Biochemist: The target is a barstar domain protein from Coriobacteriales: MTDVVERPRYILSAKKMSDRNKALDYMYETLPLPSDGGRNLDAIADLMGELPSCVIELRHVELLDGNGPLAEWGLQLRRMLFDTALQRDDLDLVIVR

The starting antibody Fv, numbered sequentially along each chain, is: VH: EVQLVESGGGLVQPGGSLRLSCAASGFTIYDNFIHWVRQAPGKGLEWIGEIYPGEDYINVHEKFKDRFTISVDKAKNSAYLQMNSLRAEDTAVYYCTREMKNMTPSDALDVWGQGTLVTVSS VL: DIQLTQSPSSLSASVGDRVTITCRASESLSDVNGSLLQWYQQKPGKAPKLLIYAGSNLQSGVPSRFSGSGSGTDFTLTISSLQPEDFATYYCQQDRDLPTFGQGTKLEIK

Structural biologist: All the structures and binding outcomes here are computer predictions, not measurements.

Biochemist: Is heavy-chain S to E at position 106, with light-chain S to W at 28, L to E at 36 and R to I at 96, likely to make the binder stickier?

Structural biologist: No, likely far less sticky. Originally, light-chain L36 rests against target I11, and light-chain R96 forms a salt bridge with target E57. Putting a charge beside that isoleucine and removing the bridge could both hurt, but the variant has no reliable pose to check.

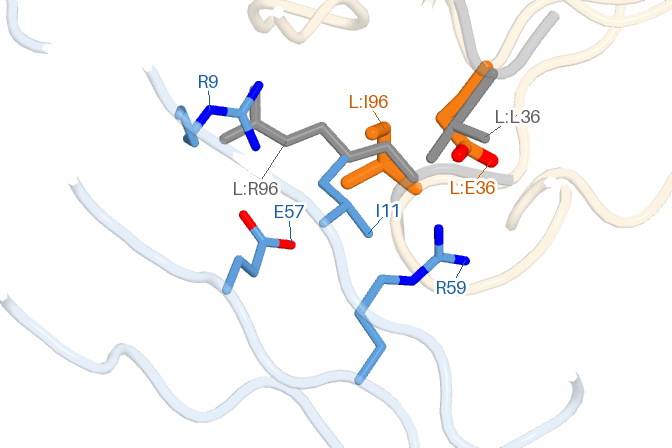
Light-chain R to I at 96 and L to E at 36, with old side chains gray, new ones orange, and target R9, I11, E57 and R59 blue. Each close-up shows one of several predicted models, with close polar atoms joined by dashes; the text goes by what most predictions agree on, which may be fewer bonds.

Biochemist: Are heavy-chain E to K at position 55, E to D at 99 and S to P at 106, plus light-chain R to I at 96, likely to strengthen binding?

Structural biologist: No, they probably weaken it greatly, and the new contacts are uncertain. Heavy-chain E99 pairs with target K15, which a shorter aspartate may struggle to reach. Proline could also disturb the backbone hydrogen bond from heavy-chain S106 to target K16.

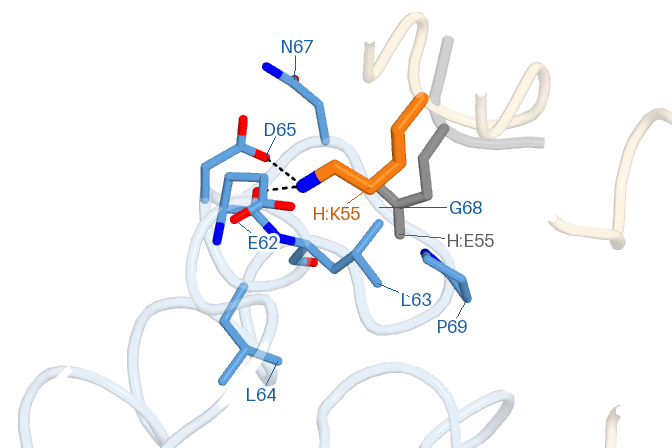
Heavy-chain E to K at 55, beside target L63, D65, G68 and P69.

Biochemist: Do heavy-chain F to W at position 33, E to Q at 99 and P to L at 105, with light-chain S to D at 28, make a better binder?

Structural biologist: No, a far worse one is predicted, with no dependable placement. Glutamine cannot keep heavy-chain E99's salt bridge to target K15, and tryptophan may crowd the spot where heavy-chain F33 meets target K15 and L63. The other replaced residues only graze the target.

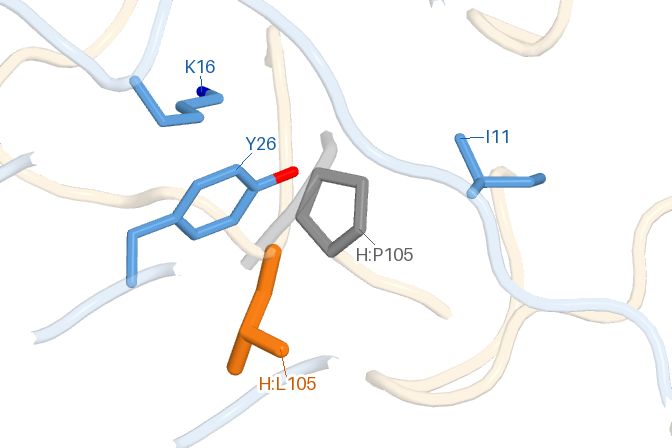
Heavy-chain P to L at 105, overlaid on the earlier pose near target I11, K16 and Y26.

Biochemist: Would heavy-chain F to M at position 33 and T to S at 104 make it stickier?

Structural biologist: No, likely less sticky. Serine keeps the backbone hydrogen bond to target K16. Methionine still touches target K15 but gives up L63, and heavy-chain D107 stops packing against that lysine. This suggests an aromatic ring spans the patch better.

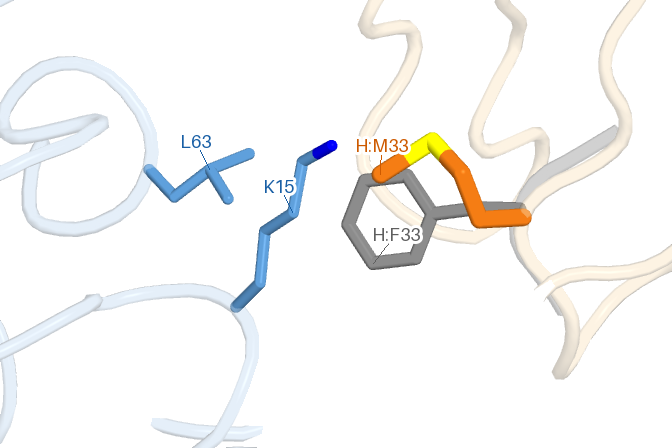
Heavy-chain F to M at 33, with target K15 and L63.

Biochemist: Are heavy-chain N to R at position 102 and light-chain N to D at 33 likely to strengthen binding?

Structural biologist: No, they probably weaken it severely. Without a trustworthy pose, I can only infer why. Arginine brings positive charge near target K16, while aspartate lacks the amide that light-chain N33 presumably uses to hydrogen-bond with target T30's backbone.

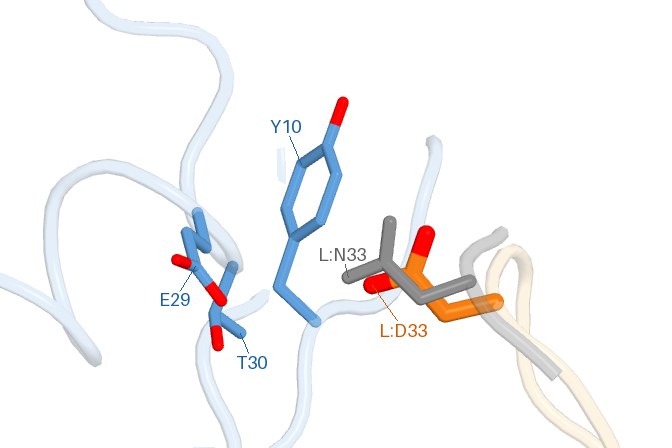
Light-chain N to D at 33, near target Y10, E29 and T30.

Biochemist: Do heavy-chain F to E at position 33 and M to R at 103 improve the binder?

Structural biologist: No, it is predicted to be much worse, with no clear binding arrangement. The phenylalanine lies against target K15 and L63, and the methionine against target D25 and Y26. Although the new charges look complementary to that lysine and aspartate, they may be poor substitutes for nonpolar packing.

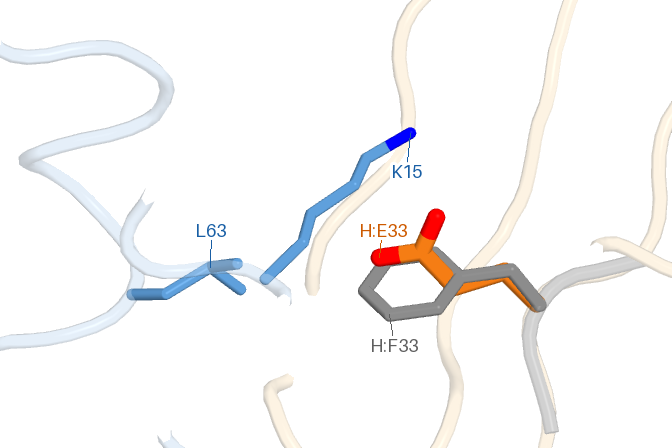
Heavy-chain F to E at 33, overlaid on the earlier pose beside target K15 and L63.

Biochemist: Are light-chain S to T at position 30 and L to S at 36 likely to make it stickier?

Structural biologist: No, likely far less sticky, and the pose is unresolved. Light-chain S30 bonds to target R9 through its own backbone, which threonine could preserve. I therefore suspect the loss of leucine's cover over target I11, though neither replacement is tested alone.

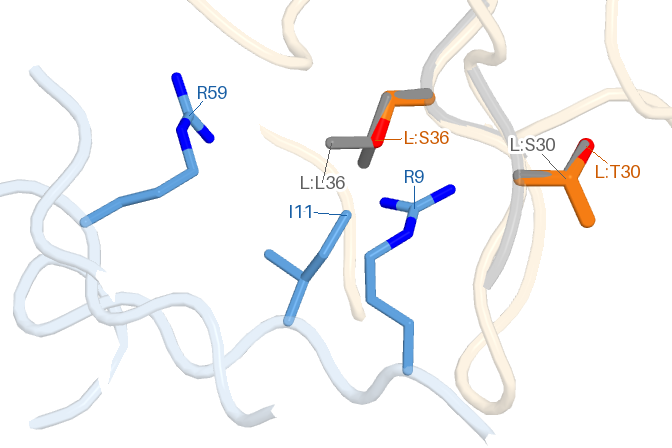
Light-chain L to S at 36 and S to T at 30, overlaid on the earlier pose with target R9, I11 and R59.

Biochemist: Should heavy-chain Y to R at position 57 and light-chain V to T at 32 strengthen binding?

Structural biologist: No, they are probably neutral, so the starting design remains the running best. Arginine gains a salt bridge to target D65 but loses tyrosine's packing against target E62. Threonine adds a hydrogen bond to target R9's backbone but loses valine's contact with target P8. The gains and losses may cancel.

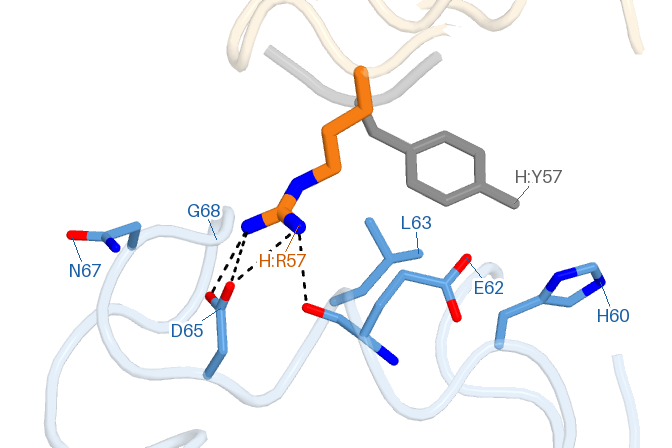
Heavy-chain Y to R at 57, among target H60, E62, L63 and D65.

Biochemist: Do heavy-chain Y to F at position 57 and light-chain R to K at 96 make a better binder?

Structural biologist: No, the prediction is far worse. Phenylalanine lacks the hydroxyl for tyrosine's hydrogen bond to target E62, and lysine may not reproduce arginine's bridge to target E57. With no credible pose, so large a drop from conservative replacements remains unexplained.

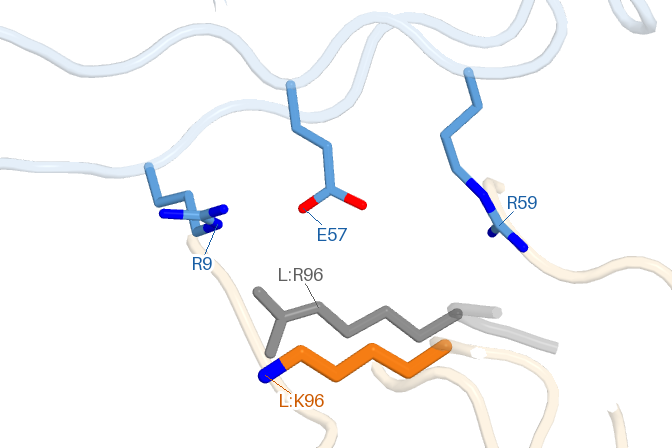
Light-chain R to K at 96, with target R9, E57 and R59.

Biochemist: Are heavy-chain E to Q at position 55 and S to D at 106 likely to make it stickier?

Structural biologist: Yes, likely stickier, and this variant becomes the running best. Glutamate sits close to the similarly charged target D65, whereas glutamine hydrogen-bonds to it and to target L63's backbone. Aspartate keeps serine's backbone bond to target K16. Elsewhere, light-chain D95 gains a salt bridge to target R59, while heavy-chain D107 loses its bridge to target K16. Relieved repulsion is a plausible reason, but either replacement could contribute.

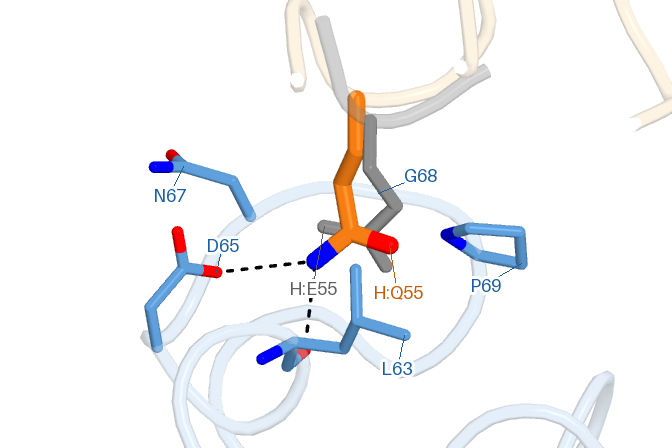
Heavy-chain E to Q at 55, beside target L63, D65, N67 and G68.

Biochemist: On that background, are heavy-chain Y to Q at position 57, N to T at 102 and P to A at 105, with light-chain V to I at 32, likely to strengthen binding?

Structural biologist: No, they probably weaken it sharply. In the running best, heavy-chain N102 hydrogen-bonds to target K16, heavy-chain P105 nestles against target I11, and heavy-chain Y57 covers target E62 and L63. The replacements may erode those contacts and loosen the proline's loop, though no convincing pose emerges.

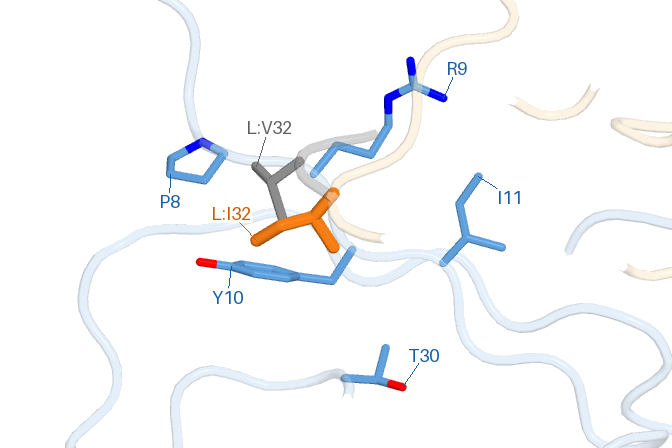
Light-chain V to I at 32, overlaid on the earlier pose near target P8, R9 and Y10.

Biochemist: Do heavy-chain F to Y at position 33 and K to D at 101, plus light-chain D to A at 31 and R to Y at 96, make a better binder?

Structural biologist: Yes, they are predicted to, and all enter the running best. Heavy-chain D101 forms a salt bridge with target K22, where the old lysine has no lasting contact. Light-chain Y96 trades the bridge to target E57 for a hydrogen bond, packs against target I11 and E57, and removes a positive charge beside target R9. Heavy-chain Y33 preserves the ring's contacts, while light-chain A31 gives up a bond to target I11's backbone. Better charge matching may explain the gain, but no replacement is isolated.

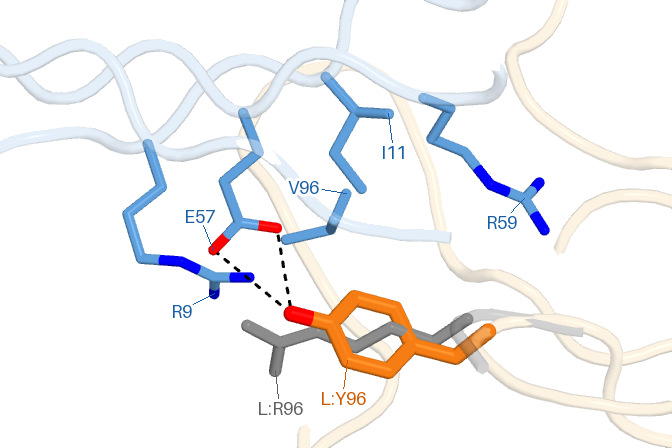
Light-chain R to Y at 96, among target R9, I11, E57 and R59.

Biochemist: Would heavy-chain N to F at position 102 and D to W at 107 make it stickier?

Structural biologist: No, likely much less sticky. Phenylalanine swaps a hydrogen bond to target K16 for contact with target K22, which loses its bridge to heavy-chain D101. Tryptophan lies against target K15, K16 and H60 but sacrifices aspartate's bridges to target K15, R59 and R97. Bulk seems a poor exchange for charge pairing here.

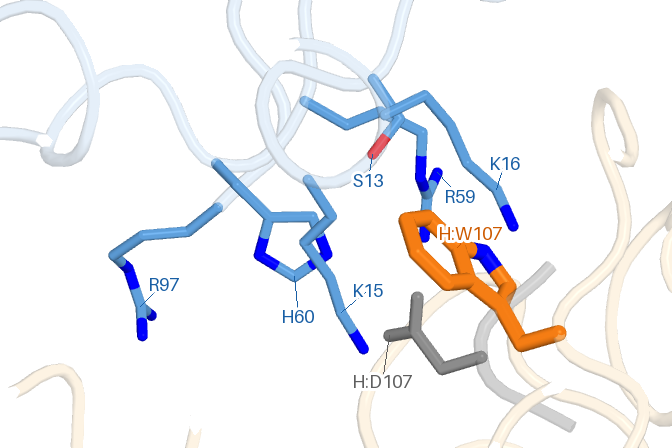
Heavy-chain D to W at 107, with target K15, K16, R59, H60 and R97.

Biochemist: Are heavy-chain Y to F at position 33 and Y to G at 52 likely to strengthen binding?

Structural biologist: Yes, likely, and both join the running best. The restored phenylalanine still touches target K15 and L63, while glycine gives up heavy-chain Y52's contact with that leucine. Heavy-chain Y57 now reaches target K15 and hydrogen-bonds to target H60, perhaps because removing a ring makes room. However, heavy-chain Q55 loses its bonds to target E62 and D65, so the contacts only partly explain the gain.

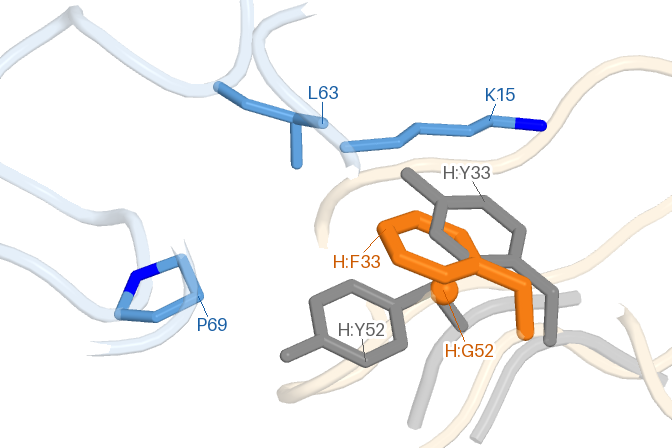
Heavy-chain Y to F at 33 and Y to G at 52, near target K15, L63 and P69.

Biochemist: Do heavy-chain T to D at position 104 and light-chain N to M at 33 make a better binder?

Structural biologist: No, a worse one is expected. Aspartate retains the backbone bond to target K16. Methionine, however, loses asparagine's hydrogen bond to target I11's backbone and its packing against target I11 and T30, suggesting a small amide suits this site. Target R97 also shifts its salt bridging from heavy-chain E50 and D107 to light-chain D97.

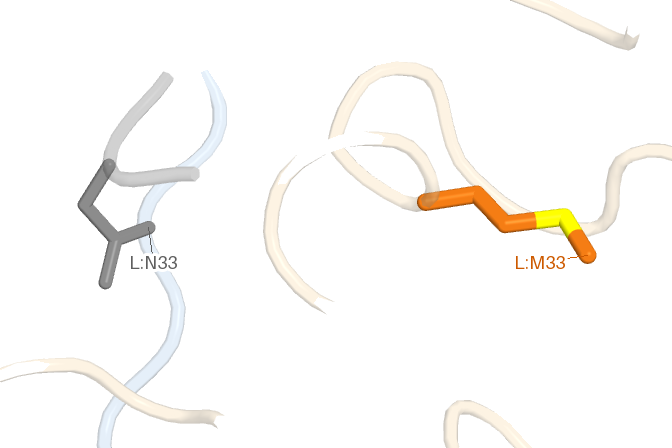
Light-chain N to M at 33, with the old binder overlaid on the new pose.

Biochemist: Is heavy-chain D to E at position 107, with light-chain D to I at 95, Y to F at 96 and P to R at 99, likely to make it stickier?

Structural biologist: No, likely less sticky. Glutamate keeps the bridge to target K15 but not those to target R59 and R97, so length may matter alongside charge. Isoleucine also forfeits a bridge to target R59, phenylalanine loses tyrosine's hydrogen bonds to target R9 and E57, and arginine puts positive charge near target K15.

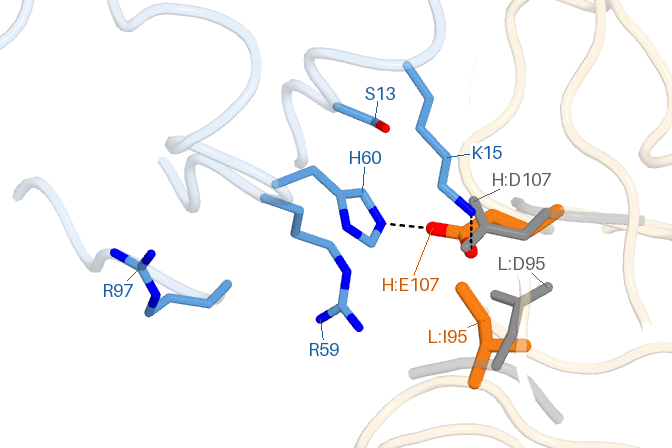
Heavy-chain D to E at 107 and light-chain D to I at 95, with target K15, R59, H60 and R97.

Biochemist: Which design comes out best overall?

Structural biologist: The one with heavy-chain Y to G at position 52, E to Q at 55, K to D at 101 and S to D at 106, plus light-chain D to A at 31 and R to Y at 96. It is predicted to bind far better than the start: VH: EVQLVESGGGLVQPGGSLRLSCAASGFTIYDNFIHWVRQAPGKGLEWIGEIGPGQDYINVHEKFKDRFTISVDKAKNSAYLQMNSLRAEDTAVYYCTREMDNMTPDDALDVWGQGTLVTVSS VL: DIQLTQSPSSLSASVGDRVTITCRASESLSAVNGSLLQWYQQKPGKAPKLLIYAGSNLQSGVPSRFSGSGSGTDFTLTISSLQPEDFATYYCQQDYDLPTFGQGTKLEIK

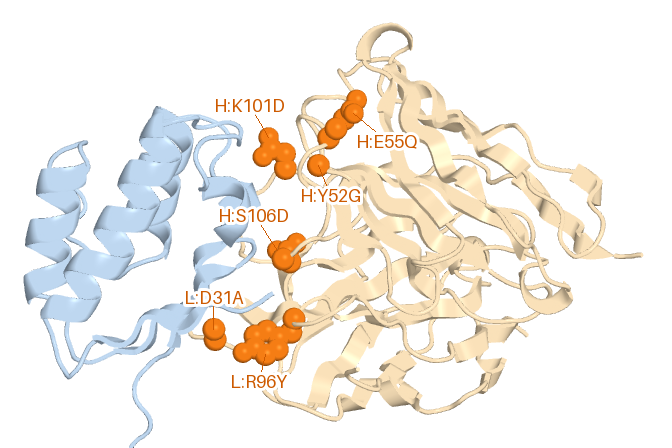
The whole final complex, with the target pale blue, the binder pale orange and side chains that differ from the start as orange spheres.

Biochemist: What does this target want from a binder?

Structural biologist: The predictions favor acids facing its basic residues: heavy-chain E50, E99 and D107 around target K15, heavy-chain D101 at target K22, and light-chain D95 at target R59. Near target D65, neutral glutamine appears to suit heavy-chain 55.

They also favor aromatic rings at heavy-chain 33 and 57 over target K15 and L63, and heavy-chain M103 against target Y26. Around target I11, they favor nonpolar heavy-chain P105 and light-chain L36, with light-chain N33 and Y96 supplying hydrogen bonds.

Because the replacements come in groups, each preference is an inference. With that caution, the predictions argue against charging the nonpolar contacts, adding positive charge near the target's lysines, or swapping well-placed aspartates and asparagines for larger side chains.